The chemical problem at this site was to cover a hydrophobic patch, made of leucine, isoleucine and phenylalanine side chains, while also satisfying the arginine, lysine and glutamate residues around it. The target was a peptidase S24/S26A/S26B/S26C domain-containing protein from Nitrospirota, possibly just one domain of it, and the binder was an antibody Fv.

Target sequence: MLLRTPPIKPERLGKANYFALRVRGDSMIGAGINEDDHVIVQQQETARNGDIVVALLGDETTVKFLRISGKELFLEAANPAYPPIPFTAKAHEPKILGRVVGLYRSIP

Starting Fv: VH: EVQLVESGGGLVQPGGSLRLSCAASGYTLSNSGIHWVRQAPGKGLEWVGYNYFSSGSTNYNEKFKGRFTISSDKSKNTAYLQMNSLRAEDTAVYYCSRSLLDGYLAYWGQGTLVTVSS VL: DIQMTQSPSSLSASVGDRVTITCRASQAIDDYLAWYQQKPGKAPKLLIYSASDLDTGVPSRFSGSGSGTDFTLTISSLQPEDFATYYCQEYYSNPWTFGQGTKVEIK

Every structure and effect here came from a prediction, with no experiment to confirm it. H: and L: mark the antibody's heavy and light chains, each numbered sequentially, and unprefixed residues belong to the target. Each mutant was built on the working design, meaning the best so far, and compared with it.

The first mutant carried H:Leu101→Pro + L:Tyr32→Asn, and predicted binding was severely impaired. In CDR-H3, H:Leu101 had nestled among Leu66, Leu73, Phe87 and Ile96 and made a backbone hydrogen bond with Ala47, while L:Tyr32 in CDR-L1 lay against Arg48. The mutant could not be docked reliably. Proline lacks leucine's reach and a backbone NH, and asparagine lacks an aromatic face, so either could have been responsible.

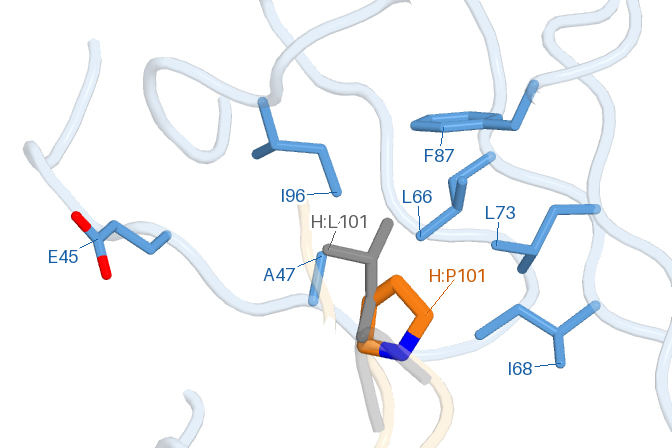
H:Leu101→Pro is shown near Ala47, Leu66, Leu73, Phe87 and Ile96, with the old side chain gray, the new one orange and target residues blue. These views use one predicted model apiece and draw its polar contacts as dashes; the text counts only contacts that most of the models share.

The H:Ala106→Trp mutant was predicted to be a much weaker binder than the working design. This CDR-H3 alanine had rested against Lys71, and with tryptophan no trustworthy binding mode emerged. An indole probably did not fit in a space that suited a methyl group.

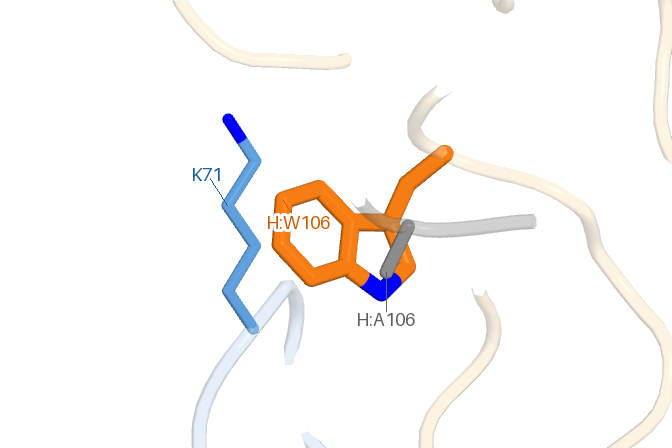
H:Ala106→Trp is shown beside Lys71.

With H:Tyr50→Asn + H:Ser54→Gly, modelled target engagement was about unchanged. Of these CDR-H2 residues, only the serine had grazed the target, at Glu45, and neither replacement made a lasting contact. Elsewhere, hydrogen bonds from H:Thr28, H:Asn31 and H:Tyr52 were lost, while H:Leu29 reached Leu73 and Phe87 and the H:Ser30 backbone bonded to Glu93, apparently an even trade. The pair was not kept.

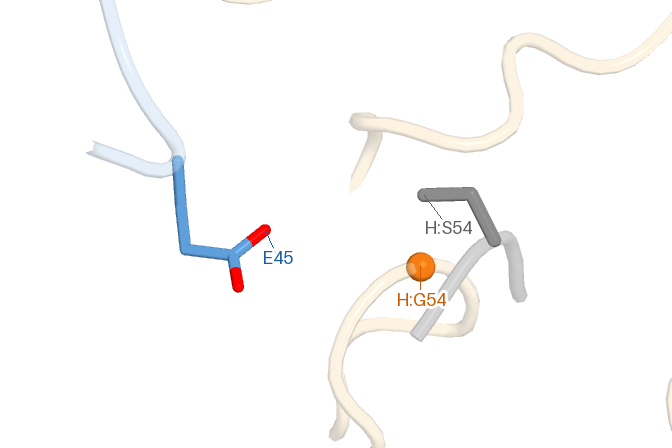
H:Ser54→Gly is shown near Glu45.

Owing to L:Asp31→Glu, the predicted complex weakened. This CDR-L1 position kept its salt bridge with Arg48, but the antibody shifted, losing heavy-chain hydrogen bonds to Glu45, Glu93 and Pro94 and forming other contacts with Lys90, Glu93 and Lys95. The extra methylene may have preserved the charge pair at the cost of a poorer overall fit.

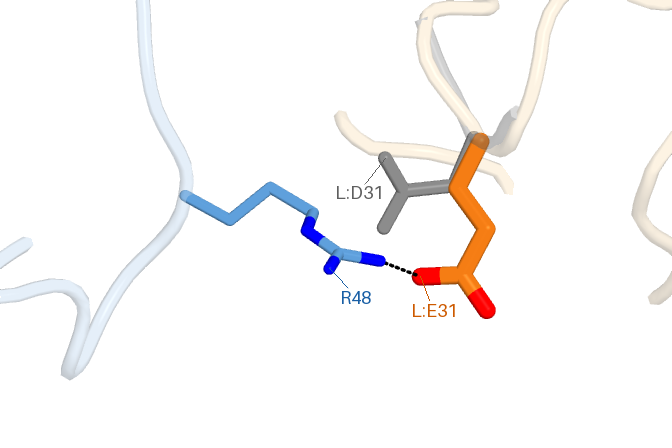
L:Asp31→Glu is shown with Arg48, the old binder laid onto the new pose.

Next came H:Ser30→Arg, and the predicted call was stronger binding. The serine in CDR-H1 had only brushed Glu93, whereas arginine hydrogen-bonded to that residue's backbone and lay along Lys95. Its length likely let it reach a loop that serine could hardly use. This mutant became the working design.

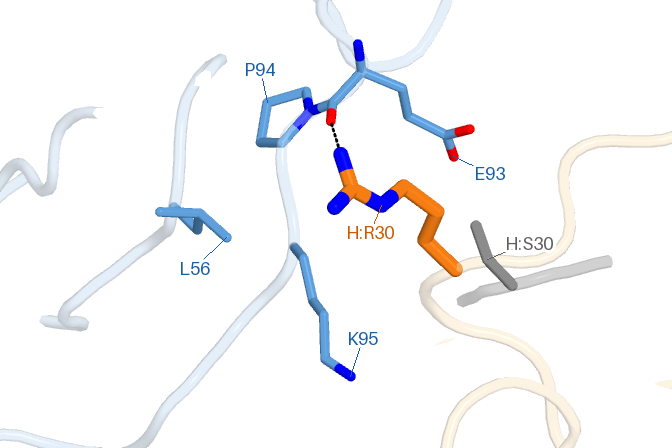
H:Ser30→Arg is shown with Leu56, Glu93, Pro94 and Lys95.

After H:Tyr107→Trp, predicted binding was impaired. Both rings sat against Lys71 at the end of CDR-H3, but with tryptophan, H:Leu101 lost Phe87 and its backbone bond with Ala47, and H:Asn31 lost a bond to the Ile96 backbone. New contacts with Thr46 and Ile68 evidently did not compensate. The larger ring may have nudged the loop out of place.

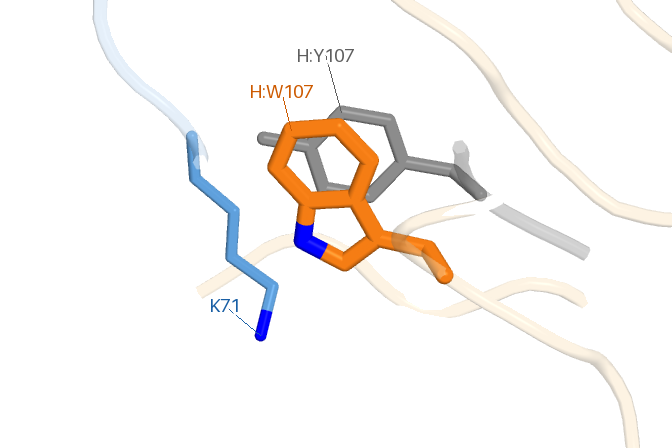
H:Tyr107→Trp is shown beside Lys71.

The L:Ser93→Glu mutant was predicted to bind about as well as the working design and was not kept. The CDR-L3 serine had no persistent contact, and glutamate merely skimmed Arg12. The opposite charges formed no salt bridge, which may be why nothing was gained.

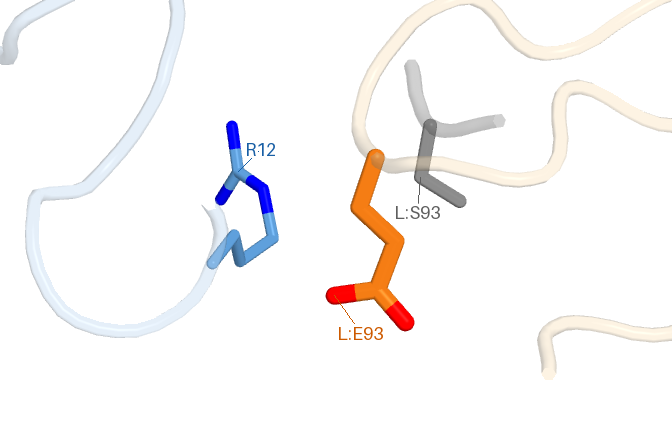
L:Ser93→Glu is shown near Arg12.

For H:Tyr27→Val, computed engagement was comparable to that of the working design. Neither side chain at this CDR-H1 position engaged the target consistently, so the ring seemed dispensable for recognition. The tyrosine stayed.

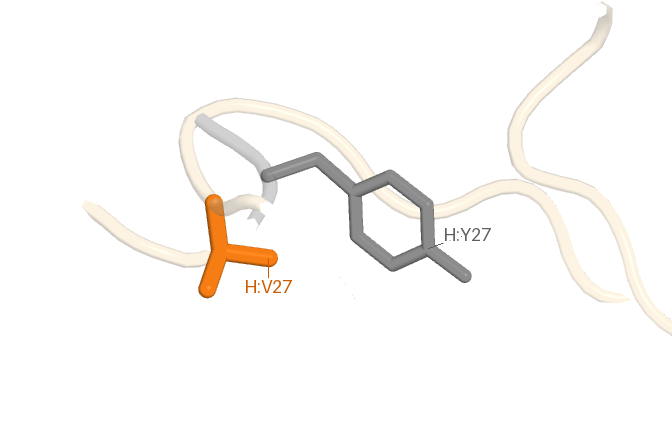
H:Tyr27→Val is shown, with no target residue close enough to draw.

With L:Tyr91→Ile, the modelled complex weakened sharply. The CDR-L3 tyrosine had only a glancing contact with Arg48, yet the mutant had no dependable docked arrangement. So light a contact did not explain the loss. This position commonly lies against the heavy chain, so the tyrosine may have supported the shape of the binding surface.

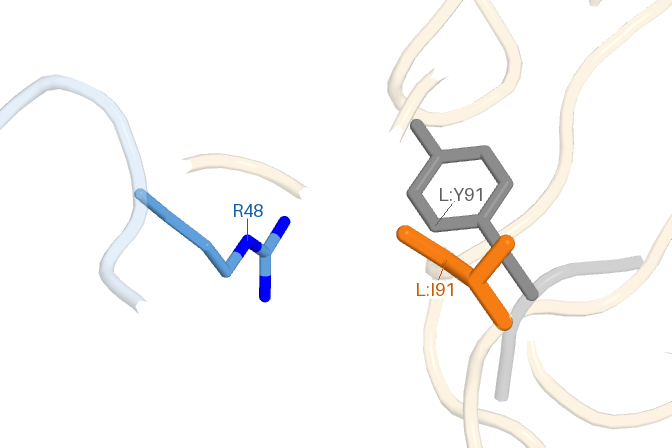
L:Tyr91→Ile is shown near Arg48.

For H:Asp102→Thr, the predicted call was greatly reduced binding. This CDR-H3 aspartate had leaned on Arg48, formed a salt bridge with it and shared a backbone hydrogen bond with Ala47. With threonine, the antibody's placement became uncertain. Losing the charge was a plausible cause, though β-branching could also have disturbed the loop.

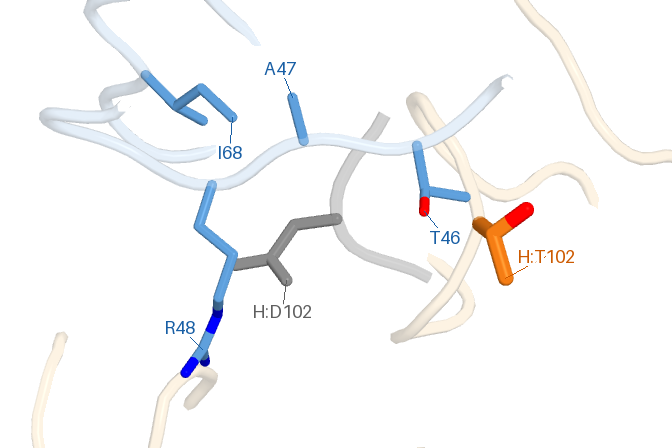
H:Asp102→Thr is shown with Thr46, Ala47, Arg48 and Ile68, the mutant laid onto the earlier design's pose.

The binder was then changed by H:Leu100→Ile + L:Tyr91→Gly, and predicted binding fell steeply. Isoleucine kept the leucine's CDR-H3 contacts with Lys71 and Leu73, while glycine gave up the light touch on Arg48. Next door, H:Leu101 came away from Phe87 and Ile96. The earlier single mutant made L:Tyr91 a suspect, but the two effects could not be separated.

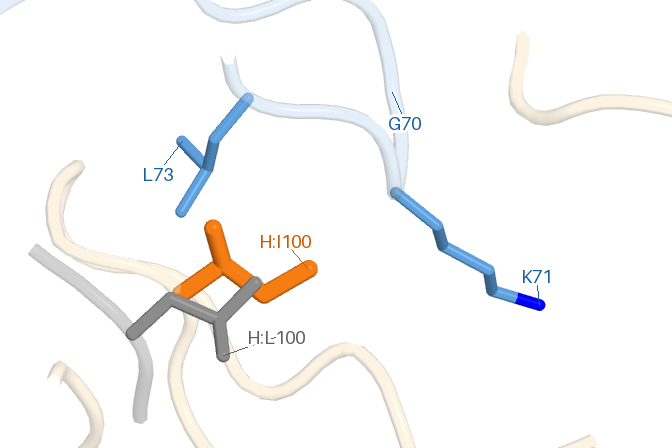
H:Leu100→Ile is shown with Gly70, Lys71 and Leu73.

The H:Tyr52→Phe + H:Gly103→Ser mutant was predicted to be a stronger binder and became the working design. In CDR-H2, removing the hydroxyl cost a hydrogen bond to the Glu45 backbone, but the ring now covered Thr46 as well as Glu45. In CDR-H3, serine met Ile68 where glycine had made no stable contact.

The antibody also shifted. H:Leu100 gained Glu72, and H:Leu101 and H:Asp102 gained Thr46, while H:Leu101 lost Ala47 and Phe87 and H:Asn31 lost Ile96. Closer packing may have outweighed the lost bonds, although the H:Tyr107→Trp mutant had made some of the same trades and fared worse. Neither mutation could be credited alone.

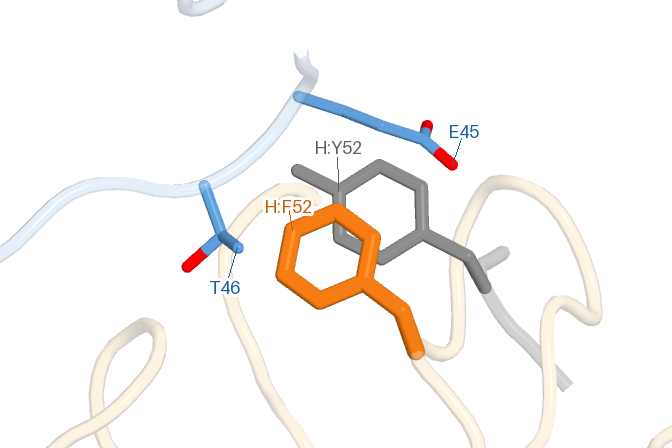
H:Tyr52→Phe is shown with Glu45 and Thr46.

With H:Tyr27→Ile, predicted engagement stayed about level. Like valine before it, isoleucine found no regular partner on the target, and the loss of packing between H:Asp102 and Thr46 had little apparent cost. The tyrosine was again retained.

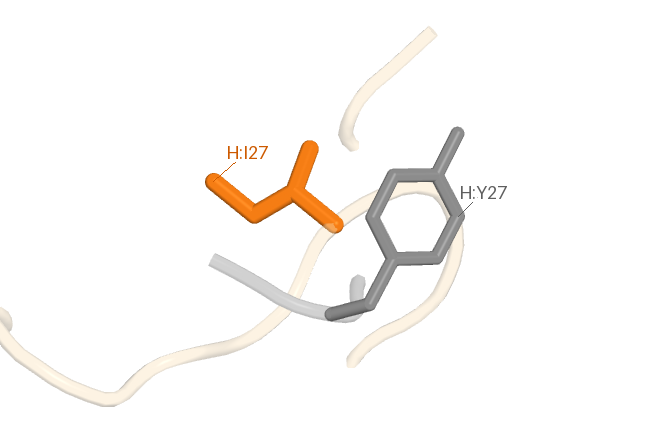
H:Tyr27→Ile is shown, with no target residue within drawing range.

Owing to H:Asn31→Met, the predicted complex strengthened, making this the working design. The CDR-H1 asparagine had touched Phe87 and hydrogen-bonded to Glu93 and the Pro94 backbone. Methionine spread across Phe87, Lys95 and Ile96 and bonded to Glu93 through its own backbone. H:Leu29 gained Phe87 and Glu93, H:Arg30 now used its backbone to bond to Glu93, and H:Ser103 left Ile68. A flexible, nonpolar side chain probably suited this edge of the hydrophobic patch better than an amide.

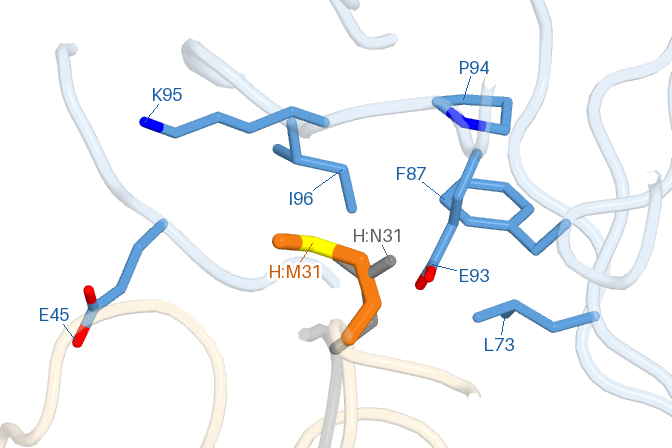
H:Asn31→Met is shown with Leu73, Phe87, Glu93, Pro94, Lys95 and Ile96.

For H:Thr28→Pro + L:Tyr91→His, the predicted call was much weaker binding. Proline touched Glu93, which the CDR-H1 threonine no longer engaged, and histidine kept the backbone hydrogen bond that L:Tyr91 by then made to Arg48. H:Ser103 regained Ile68, but H:Leu29 lost Phe87 and Glu93, and H:Met31 lost its bond to Glu93. Proline may have distorted CDR-H1, histidine may have filled the tyrosine's space poorly, or both.

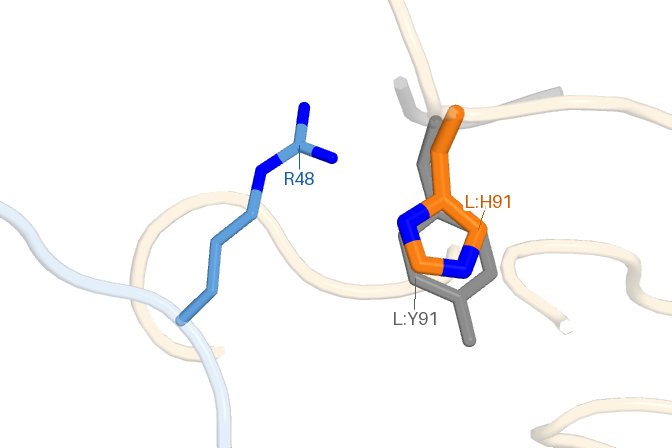
L:Tyr91→His is shown near Arg48.

With H:Gly33→Phe + L:Tyr92→Asp, predicted binding was impaired. Phenylalanine gave CDR-H1 a new contact with Thr46, and the CDR-L3 aspartate added a salt bridge with Arg48 while keeping the backbone bond. However, H:Leu29 left Phe87, and H:Met31 traded Glu93 and Lys95 for Thr46 and Leu73, with H:Arg30 picking up Lys95. That rearrangement may have cost more than the new contacts returned, though neither mutation was tested alone.

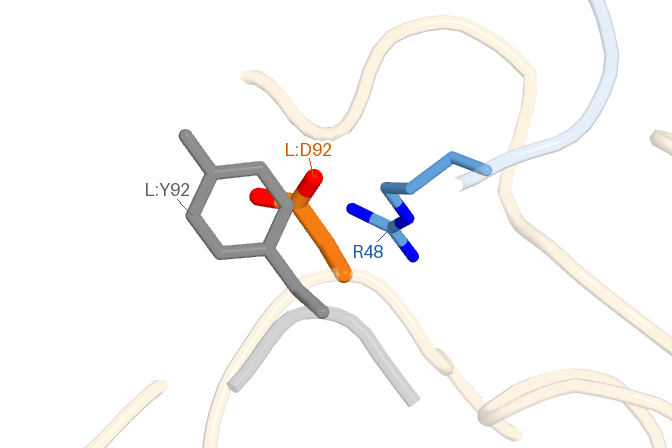
L:Tyr92→Asp is shown beside Arg48.

The best design overall carried H:Ser30→Arg + H:Asn31→Met + H:Tyr52→Phe + H:Gly103→Ser. It was predicted to bind far better than the starting Fv, with a confidently modelled interface.

Final Fv: VH: EVQLVESGGGLVQPGGSLRLSCAASGYTLRMSGIHWVRQAPGKGLEWVGYNFFSSGSTNYNEKFKGRFTISSDKSKNTAYLQMNSLRAEDTAVYYCSRSLLDSYLAYWGQGTLVTVSS VL: DIQMTQSPSSLSASVGDRVTITCRASQAIDDYLAWYQQKPGKAPKLLIYSASDLDTGVPSRFSGSGSGTDFTLTISSLQPEDFATYYCQEYYSNPWTFGQGTKVEIK

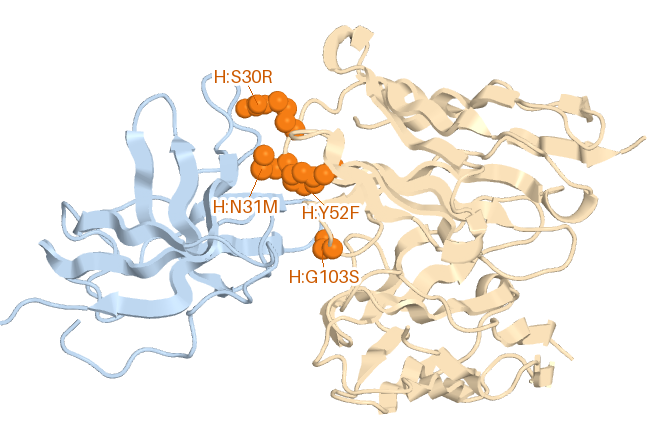
The whole final complex is shown with the target pale blue, the binder pale orange and side chains that differ from the start as orange spheres.

The predictions favored nonpolar side chains over the patch formed by Leu66, Leu73, Phe87 and Ile96, supplied by H:Leu101, H:Leu29 and H:Met31. Beside it they favored a long, basic residue, H:Arg30, which ended up salt-bridged to Glu93. Glu45 and Thr46 took the ring of H:Phe52, with hydrogen bonds from H:Ser55 and H:Ser57 to the glutamate. Aspartate was preferred to threonine at H:102, where it finally bonded to Thr46 instead of Arg48.

Lys71 was held by H:Leu100, the small H:Ala106, H:Tyr107 and a salt bridge from L:Asp55, while H:Tyr104 and L:Tyr49 bonded to the Gly70 backbone. Arg48 was met by the ring of L:Tyr32 and the backbones of L:Tyr91 and L:Tyr92.

The predictions argued against tryptophan at H:106 or H:107, against lengthening L:Asp31, and against replacing L:Tyr91, since every mutant lacking it fared far worse. Proline at H:28 or H:101 was suspect, though seen only in pairs. H:27 and L:93 tolerated the changes tried without benefit, and an added salt bridge was no guarantee of better predicted binding when the packing elsewhere shifted.